# Mutating a minibinder against a Wolinella succinogenes FeoA-like protein

The target is the ferrous iron transporter FeoA-like domain-containing protein from Wolinella succinogenes.

Target sequence: MKLHELQKGEKAVVKGLPSDQILRERLHSFGIFKESHLEVKEVSLVKATLVVALNQSLMILRSSEAESIEVEKLVS

Starting binder sequence: NNINDPNSPIFQDQLEITKELVVELFNDRHKEEPGLSLEQIIDILMEKMERLYEEAGQKKRFKLSAPSIQKALEERAAAVAAAQ

Structure prediction before any mutation:
Amino acid sequence: MKLHELQKGEKAVVKGLPSDQILRERLHSFGIFKESHLEVKEVSLVKATLVVALNQSLMILRSSEAESIEVEKLVS
Amino acid sequence: NNINDPNSPIFQDQLEITKELVVELFNDRHKEEPGLSLEQIIDILMEKMERLYEEAGQKKRFKLSAPSIQKALEERAAAVAAAQ
Repeated sequence: MKLHELQKGEKAVVKGLPSDQILRERLHSFGIFKESHLEVKEVSLVKATLVVALNQSLMILRSSEAESIEVEKLVS
Repeated sequence: NNINDPNSPIFQDQLEITKELVVELFNDRHKEEPGLSLEQIIDILMEKMERLYEEAGQKKRFKLSAPSIQKALEERAAAVAAAQ
């Protein structure tokens, strides 16, 4: 599934990074790599942007960018 | 490219995306609580953003001031009006 499909409070593991090198490097700069654990902290009602948290970082993404990130949802 | 360097492209991109998020959250809060003033909603959002950064363990990134939020709201409203 893609990262933009997650709802507030859901957790996931990154399974695939985008092929776009610029976006991939931006994710790496925030500490987001394959097998990183993410939690969605906020999603606007229109779902145009979302806030994801890692262990020591918070990154804000456009939904269009999150569509290129493959994740596996974690069941708590 | 250092995400803590205000002159880096990565920092500037995240600042713009942060403004987009804040405008969207402002509209959400205004819809939920239409009796709140502009200033009251901005204060609520600034506190929410600070809490999000603290809970993630992130220090000192992309802090927005109340004037910056107000400017971002004005720019978004102008863009919506121009699109109609």

Every structure and every effect on binding described here is computed, not measured.

## Round 1: Q58A

Is Q58A something I'd regret ordering, as far as binding goes?

Prediction: Not really; binding is about unchanged.

In helix 3, binder Gln58 rests against target Ser57 and Leu58 and hydrogen-bonds to the backbone of the latter. Alanine keeps the packing and gives up the hydrogen bond, which suggests that this bond adds little. The starting design remains the template, the best design so far and the one on which each new mutation is made.

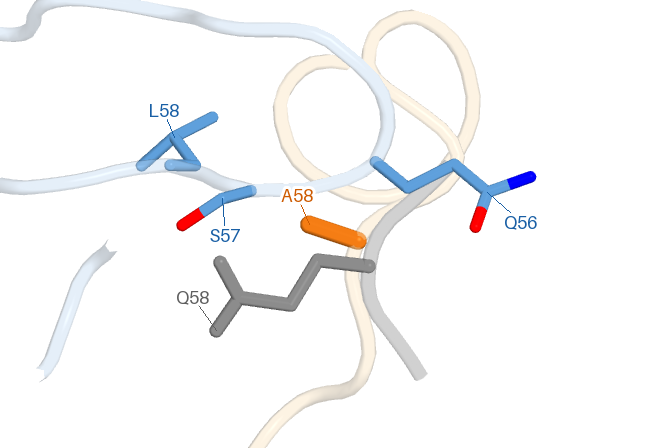
Q58A, with the old side chain in gray, the new one in orange, and target Gln56, Ser57 and Leu58 in blue. Throughout, dashed lines are the polar contacts of just the one model drawn; a bond that most other predictions lack is treated as absent in the text.

## Round 2: D28V+Y53S

Does the binder bind the target better with D28V+Y53S?

Prediction: No, worse.

Binder Asp28, in helix 1, lies against target Leu45 and hydrogen-bonds to its backbone. Valine has no side-chain partner for that bond and only grazes target Val46. In helix 2, shrinking binder Tyr53 to serine removes most of its contact with target Leu58. Either loss could account for the result, and the template is kept.

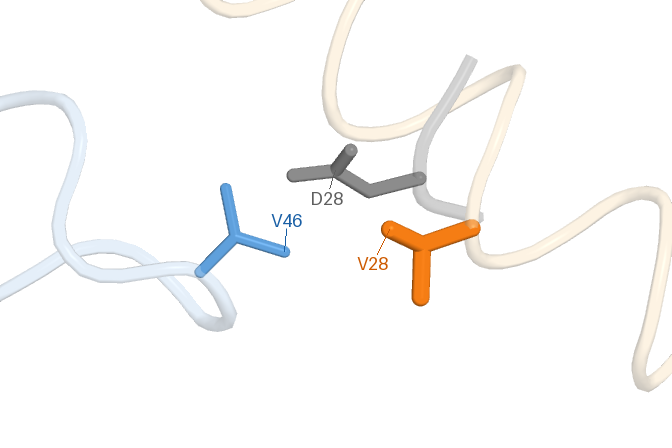
D28V beside target Val46, with the old binder overlaid on the new pose.

## Round 3: Q40E

Would Q40E be a gain or a loss for binding to the target?

Prediction: Neither one.

Binder position 40, in helix 2, makes no lasting contact with the target as either glutamine or glutamate. This template seems to tolerate the added negative charge, but the mutation is not carried forward.

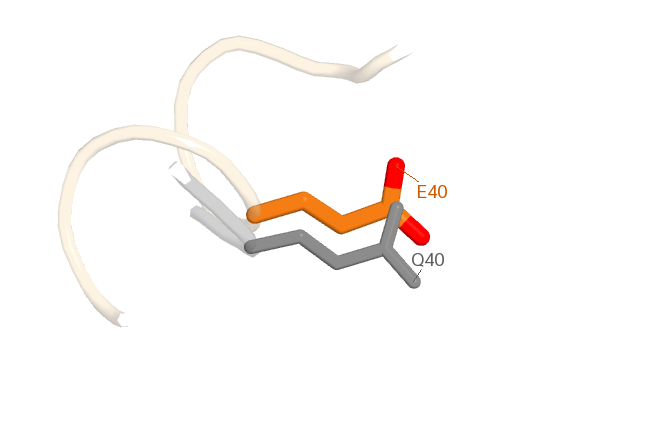
Q40E, with no target residue near enough to show.

## Round 4: Q58L

Is the effect of Q58L on affinity positive, negative, or null?

Prediction: Negative.

Leucine at binder position 58 still touches target Ser57 and Leu58 and also reaches target Gln56, but the backbone hydrogen bond is gone. Alanine loses the same bond without penalty, so the likelier problem is fitting a bulky, branched, nonpolar group against this stretch of the target. The template keeps Gln58.

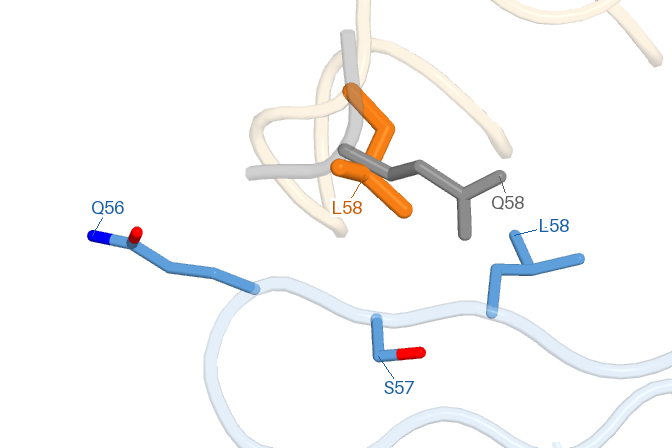
Q58L beside target Gln56, Ser57 and Leu58.

## Round 5: Q14D

I need a binder at least as good as the template. Does Q14D clear that bar?

Prediction: Yes, it roughly matches it.

Binder Gln14, in helix 1, leans on target Phe30 and hydrogen-bonds to the backbone of target Ile60. The shorter aspartate keeps the ring contact and loses the bond. Elsewhere, the salt bridge from binder Glu55 to target Lys41 disappears. Neither interaction seems essential here, and the template stays as it is.

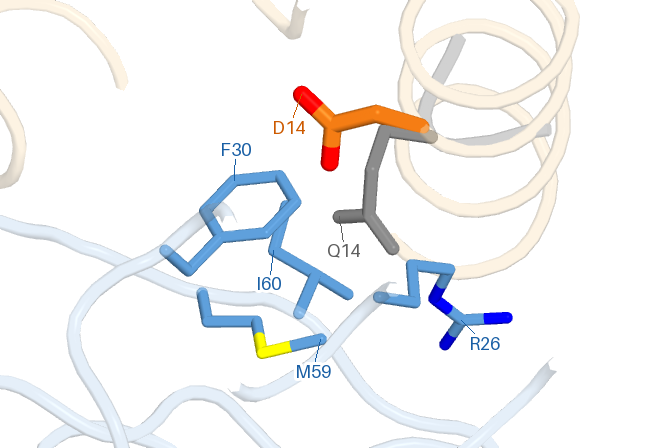
Q14D among target Arg26, Phe30, Met59 and Ile60.

## Round 6: I10V

Would I10V hurt how this binder sticks to the target?

Prediction: No, likely no real effect.

Binder Ile10, in helix 1, sits against Arg26 and Ser29 on a target helix. Valine, one carbon smaller but similarly branched, keeps those contacts and also touches target Phe30. The swap appears conservative, and it is not adopted.

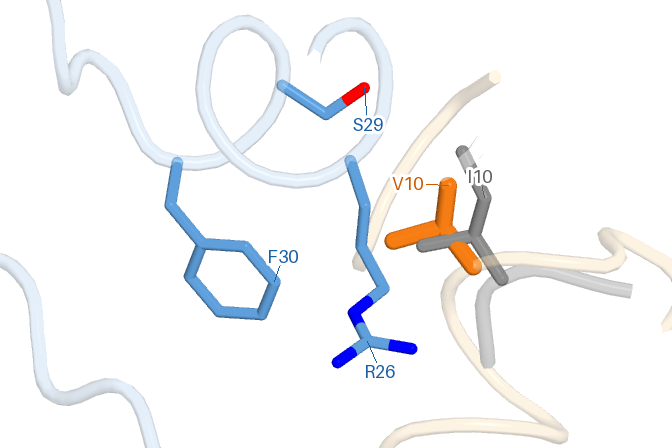
I10V facing target Arg26, Ser29 and Phe30.

## Round 7: E24R+D28M

Would I regret ordering E24R+D28M?

Prediction: Probably; binding gets worse.

Binder Glu24, in helix 1, hydrogen-bonds to target Ser44 and to the side chain and backbone of target Thr49. Arginine, a donor in place of an acceptor, loses these bonds while still touching target Val46 and Ala48. Binder Met28 meets target Leu45 and Val46 but lacks aspartate's bond to the backbone. Packing alone seems a poor substitute along this loop, though the two mutations cannot be judged separately. Neither is kept.

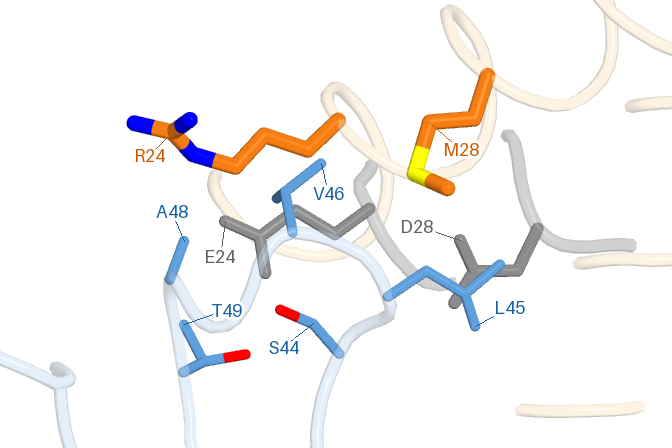
E24R+D28M along target Ser44, Leu45, Val46, Ala48 and Thr49.

## Round 8: E24S

Does the binder hold the target better with E24S?

Prediction: No, worse.

Here binder position 24 changes alone. Serine only brushes target Ser44 and Ala48, and glutamate's hydrogen bonds to target Ser44 and Thr49 vanish. Being polar is apparently not enough: the site seems to need an acceptor with glutamate's reach. The template retains Glu24.

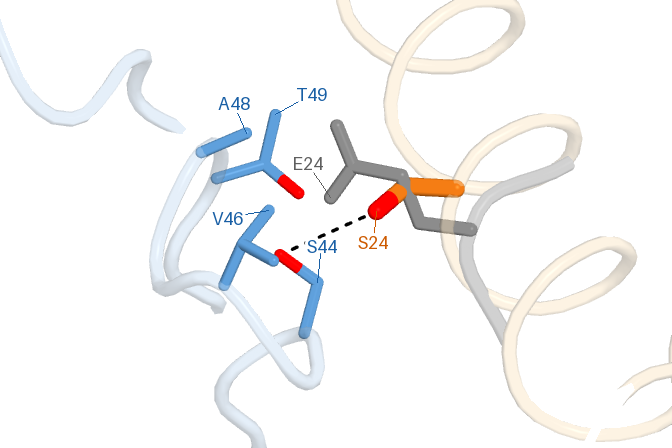
E24S near target Ser44, Val46, Ala48 and Thr49.

## Round 9: L21Q

Would L21Q be a gain or a loss for binding?

Prediction: A large loss.

Binder Leu21, in helix 1, nestles against Thr49, Val51 and Ile60 on the target's strands. The glutamine variant cannot be placed reliably on the target, so its contacts are unknown. Plausibly, the amide would land on a largely nonpolar patch without finding hydrogen-bond partners. The template is unchanged.

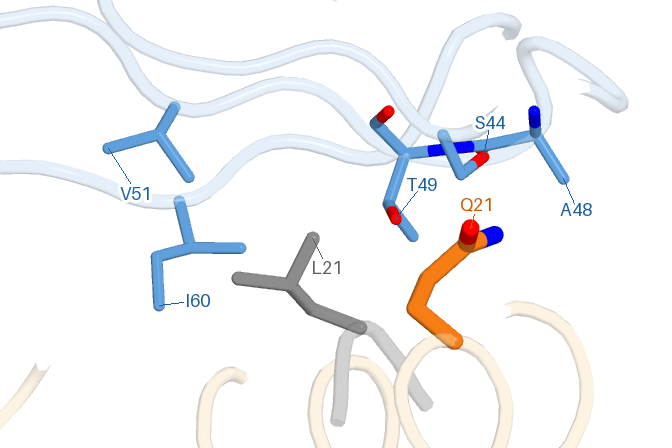
L21Q overlaid on the template's pose, with target Ser44, Ala48, Thr49, Val51 and Ile60.

## Round 10: D28Y

Is the effect of D28Y on affinity positive, negative, or null?

Prediction: Strongly negative.

This variant also yields no dependable bound arrangement. In the template, the small carboxylate of binder Asp28 hydrogen-bonds to the backbone of target Leu45. A large aromatic ring probably forfeits that bond and may crowd the loop. The binder keeps Asp28.

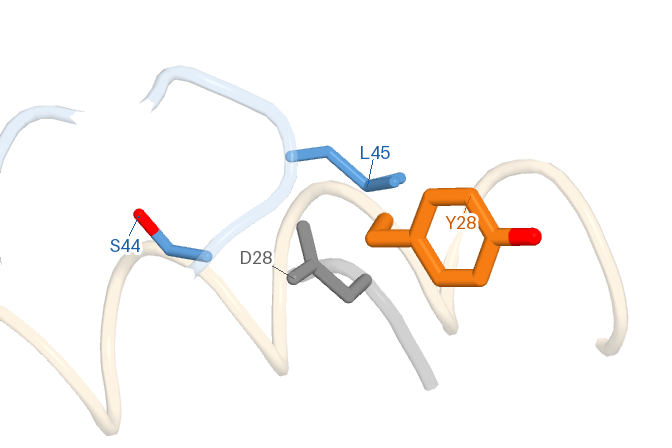
D28Y overlaid on the template's pose, with target Ser44 and Leu45.

## Round 11: D13E

I need a binder no weaker than the template. Does D13E clear that bar?

Prediction: Yes, and it surpasses it.

Binder Asp13, in helix 1, hardly reaches target Arg26. Glutamate, one methylene longer, lies against that arginine and forms a salt bridge with target Arg62, while binder Gln14 also gains contact with target Arg26. Better reach into this basic patch seems to outweigh the like charge of nearby target Glu65. D13E joins the template.

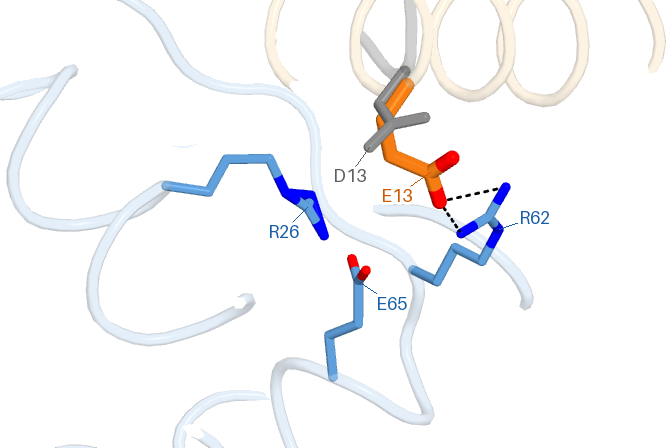
D13E with target Arg26, Arg62 and Glu65.

## Round 12: D28F+F62M

Would D28F+F62M hurt how this binder sticks to the target?

Prediction: Yes, it is expected to hurt badly.

Binder Phe28 still touches target Leu45, but its ring cannot hydrogen-bond to the backbone there. In helix 3, binder Phe62 rests on target Phe30, whereas methionine finds no stable contact. The result resembles that of D28Y, which casts suspicion on the new ring, but the lost aromatic contact may contribute too. Both mutations are dropped.

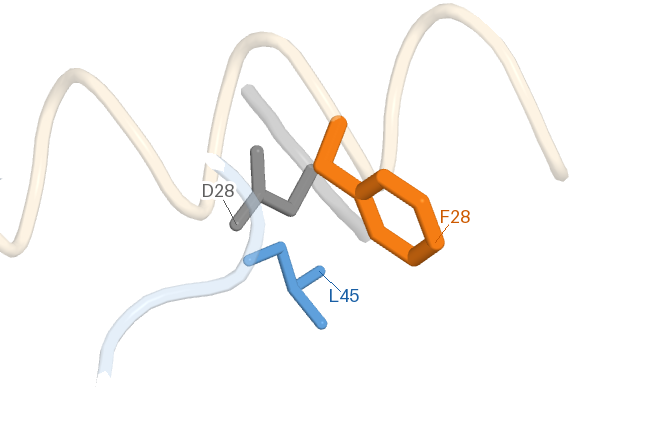
D28F beside target Leu45, with the old binder overlaid on the new pose.

## Round 13: L21K

Is L21K a mutation I'd regret ordering?

Prediction: No, it improves binding.

Binder Lys21 keeps leucine's contacts with target Thr49, Val51 and Ile60, adds target Leu50, and hydrogen-bonds to the side chain and backbone of target Thr49. Its long hydrocarbon stem probably stands in for leucine while its amine reaches polar partners, a combination the shorter glutamine may not manage. Meanwhile, binder Glu13 moves its salt bridge from target Arg62 to target Arg26. The template now carries D13E+L21K.

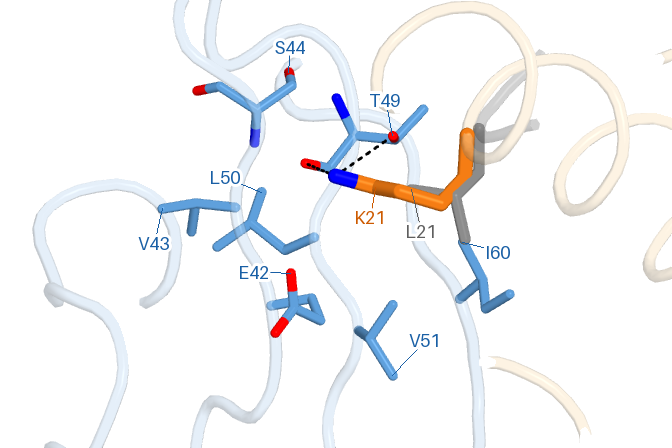
L21K among target Glu42, Val43, Ser44, Thr49, Leu50, Val51 and Ile60.

## Round 14: N4F+N27D

Does the binder bind the target better with N4F+N27D?

Prediction: Yes, better.

Binder position 4 lies in the opening loop and position 27 in helix 1, and neither touches the target consistently before or after. The only change at the interface is that binder Gln14 loses contact with target Met59. The contacts do not explain the gain, and neither mutation can take the credit alone. Both enter the template.

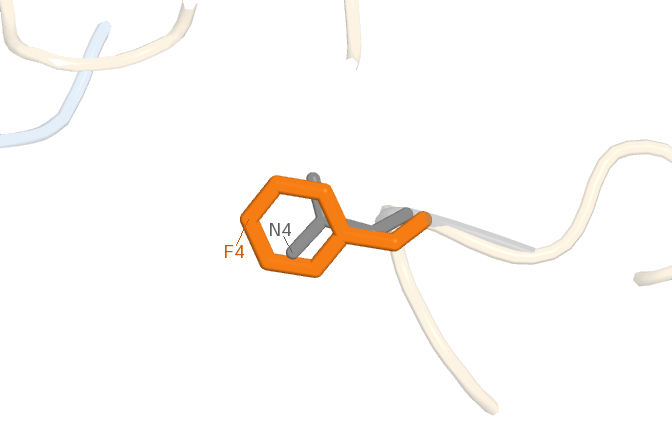
N4F, with no target residue near enough to show.

## Round 15: I10V

On the current template, would I10V be a gain or a loss for binding?

Prediction: Neither one.

Binder Ile10 now lies against target Arg26 and Phe30, and valine keeps only the phenylalanine contact. As in round 6, either branched nonpolar side chain seems adequate. The template keeps Ile10.

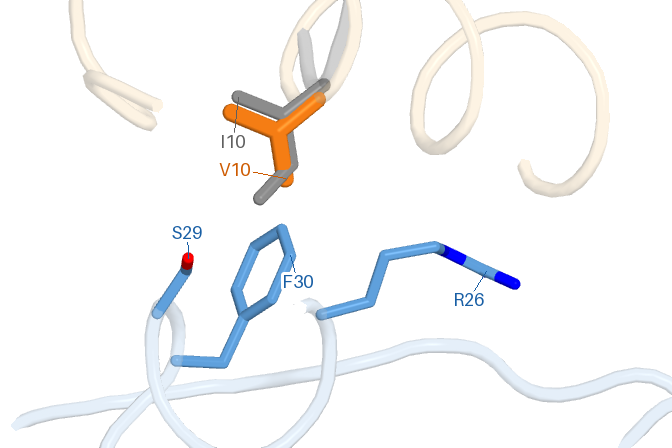
I10V near target Arg26, Ser29 and Phe30.

## Round 16: K21L+P67D

Is the effect of K21L+P67D on affinity positive, negative, or null?

Prediction: Strongly negative.

Restoring binder Leu21 preserves packing with target Thr49, Val51 and Ile60, but removes the hydrogen bonds to target Thr49 and the contact with target Leu50. Binder position 67, in helix 3, has no lasting target contact as proline or aspartate. The contacts point toward K21L, though this pair alone cannot settle the matter. The template stands.

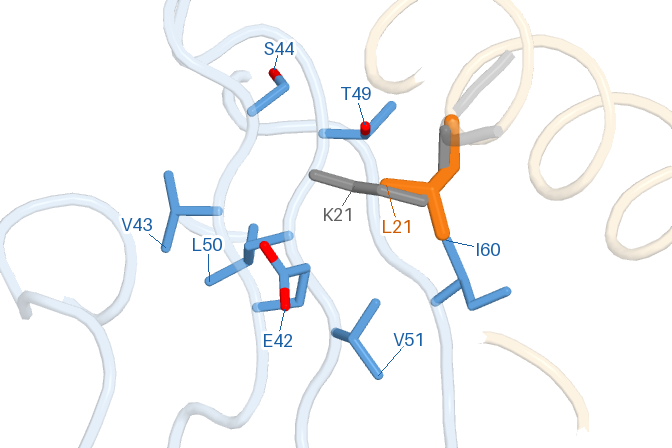
K21L with target Glu42, Val43, Ser44, Thr49, Leu50, Val51 and Ile60.

## Round 17: K21L

I need a binder at least as good as the template. Does K21L alone clear that bar?

Prediction: No, it falls far short.

Leucine again lacks the hydrogen bonds to target Thr49 and the contact with target Leu50, and binder Glu13 shifts its salt bridge from target Arg26 back to Arg62. The reversion is enough for a large predicted loss without P67D, supporting the idea that lysine's polar tip matters. The binder keeps Lys21.

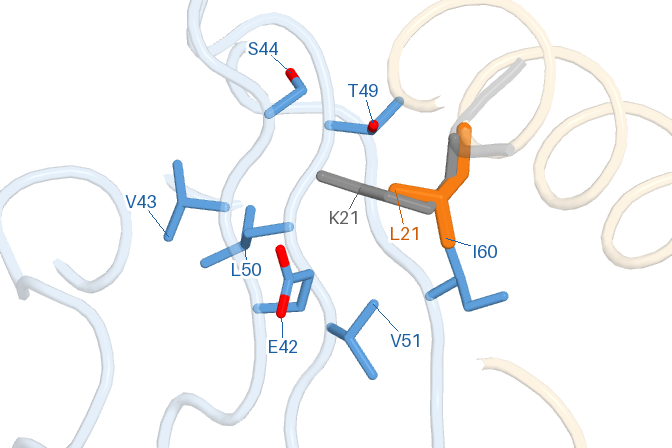
K21L alone, among target Glu42, Val43, Ser44, Thr49, Leu50, Val51 and Ile60.

## Round 18: Q40E

Would Q40E hurt how the current template sticks to the target?

Prediction: Yes, it is expected to hurt a great deal.

Binder position 40 still makes no steady contact with the target, yet the interface shifts. Binder Ile10, Gln14 and Lys21 lose their packing with target Phe30, Ile60 and Leu50, respectively, while binder Glu13 and Gln14 gain contacts with target Arg62 and Arg26. No direct contact explains the loss. The same mutation is neutral in round 3, so tolerance on one template need not transfer to another. It is left out.

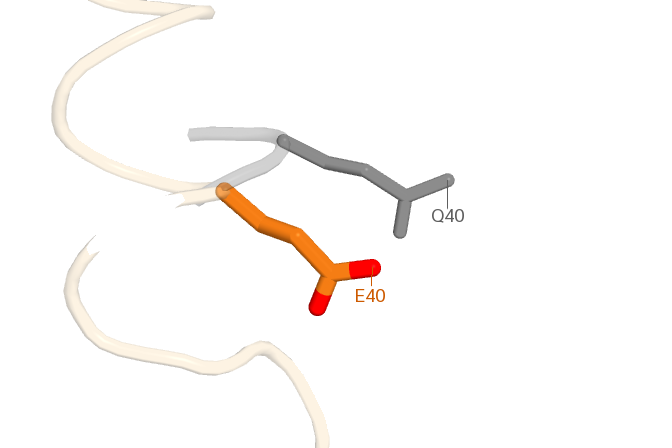
Q40E, with no target residue close enough to appear.

## Round 19: S65I

Would I regret ordering S65I?

Prediction: Not really; binding is about unchanged.

Binder position 65, in helix 3, does not engage the target as either serine or isoleucine, so the added nonpolar bulk presumably has nothing to offer the interface. The template keeps Ser65.

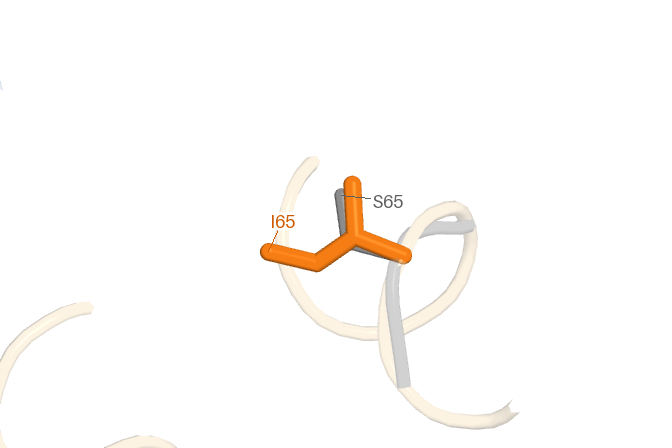
S65I, with no target residue near enough to show.

## The final design: N4F+D13E+L21K+N27D

The best design overall is the template from round 14. It is predicted to bind far better than the starting design, and its interface is modelled with confidence.

Final binder sequence: NNIFDPNSPIFQEQLEITKEKVVELFDDRHKEEPGLSLEQIIDILMEKMERLYEEAGQKKRFKLSAPSIQKALEERAAAVAAAQ

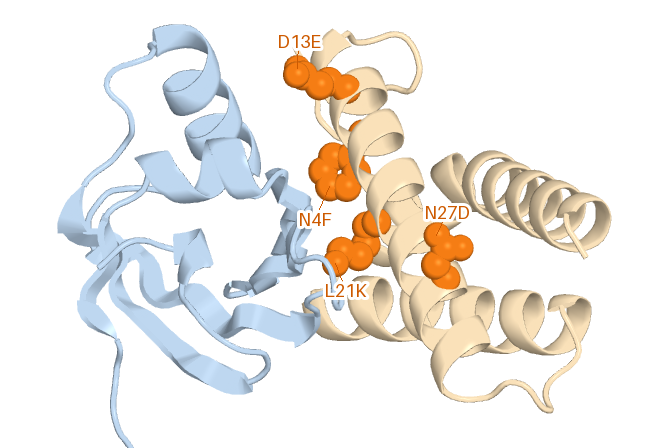
The whole final complex, with the target in pale blue, the binder in pale orange, and the side chains that differ from the start as orange spheres.

## What this target wants from a binder

The predictions favor an interface carried by binder helix 1, especially positions 21, 24 and 28. Position 21 does best with lysine, which packs against the target's strands and hydrogen-bonds to target Thr49. Position 24 favors glutamate, an acceptor long enough to reach target Ser44 and Thr49. Position 28 favors a compact aspartate that bonds to the backbone of target Leu45.

Earlier in that helix, glutamate is preferred to aspartate at position 13, beside target Arg26 and Arg62, and position 10 accepts isoleucine or valine. Binder Ile17 packs against target Ile60, Leu61 and Arg62, and binder Glu20 and Lys48 form salt bridges with target Arg62 and Glu42, respectively, though no mutation tests these. N4F+N27D is favored as a pair, for reasons the contacts do not reveal.

The predictions argue against glutamine or a return to leucine at binder position 21, serine at 24, aromatic rings at 28, leucine at 58 and, in the final design, glutamate at 40. Every variant that trades the polar contacts at position 24 or 28 for packing alone is predicted to bind worse.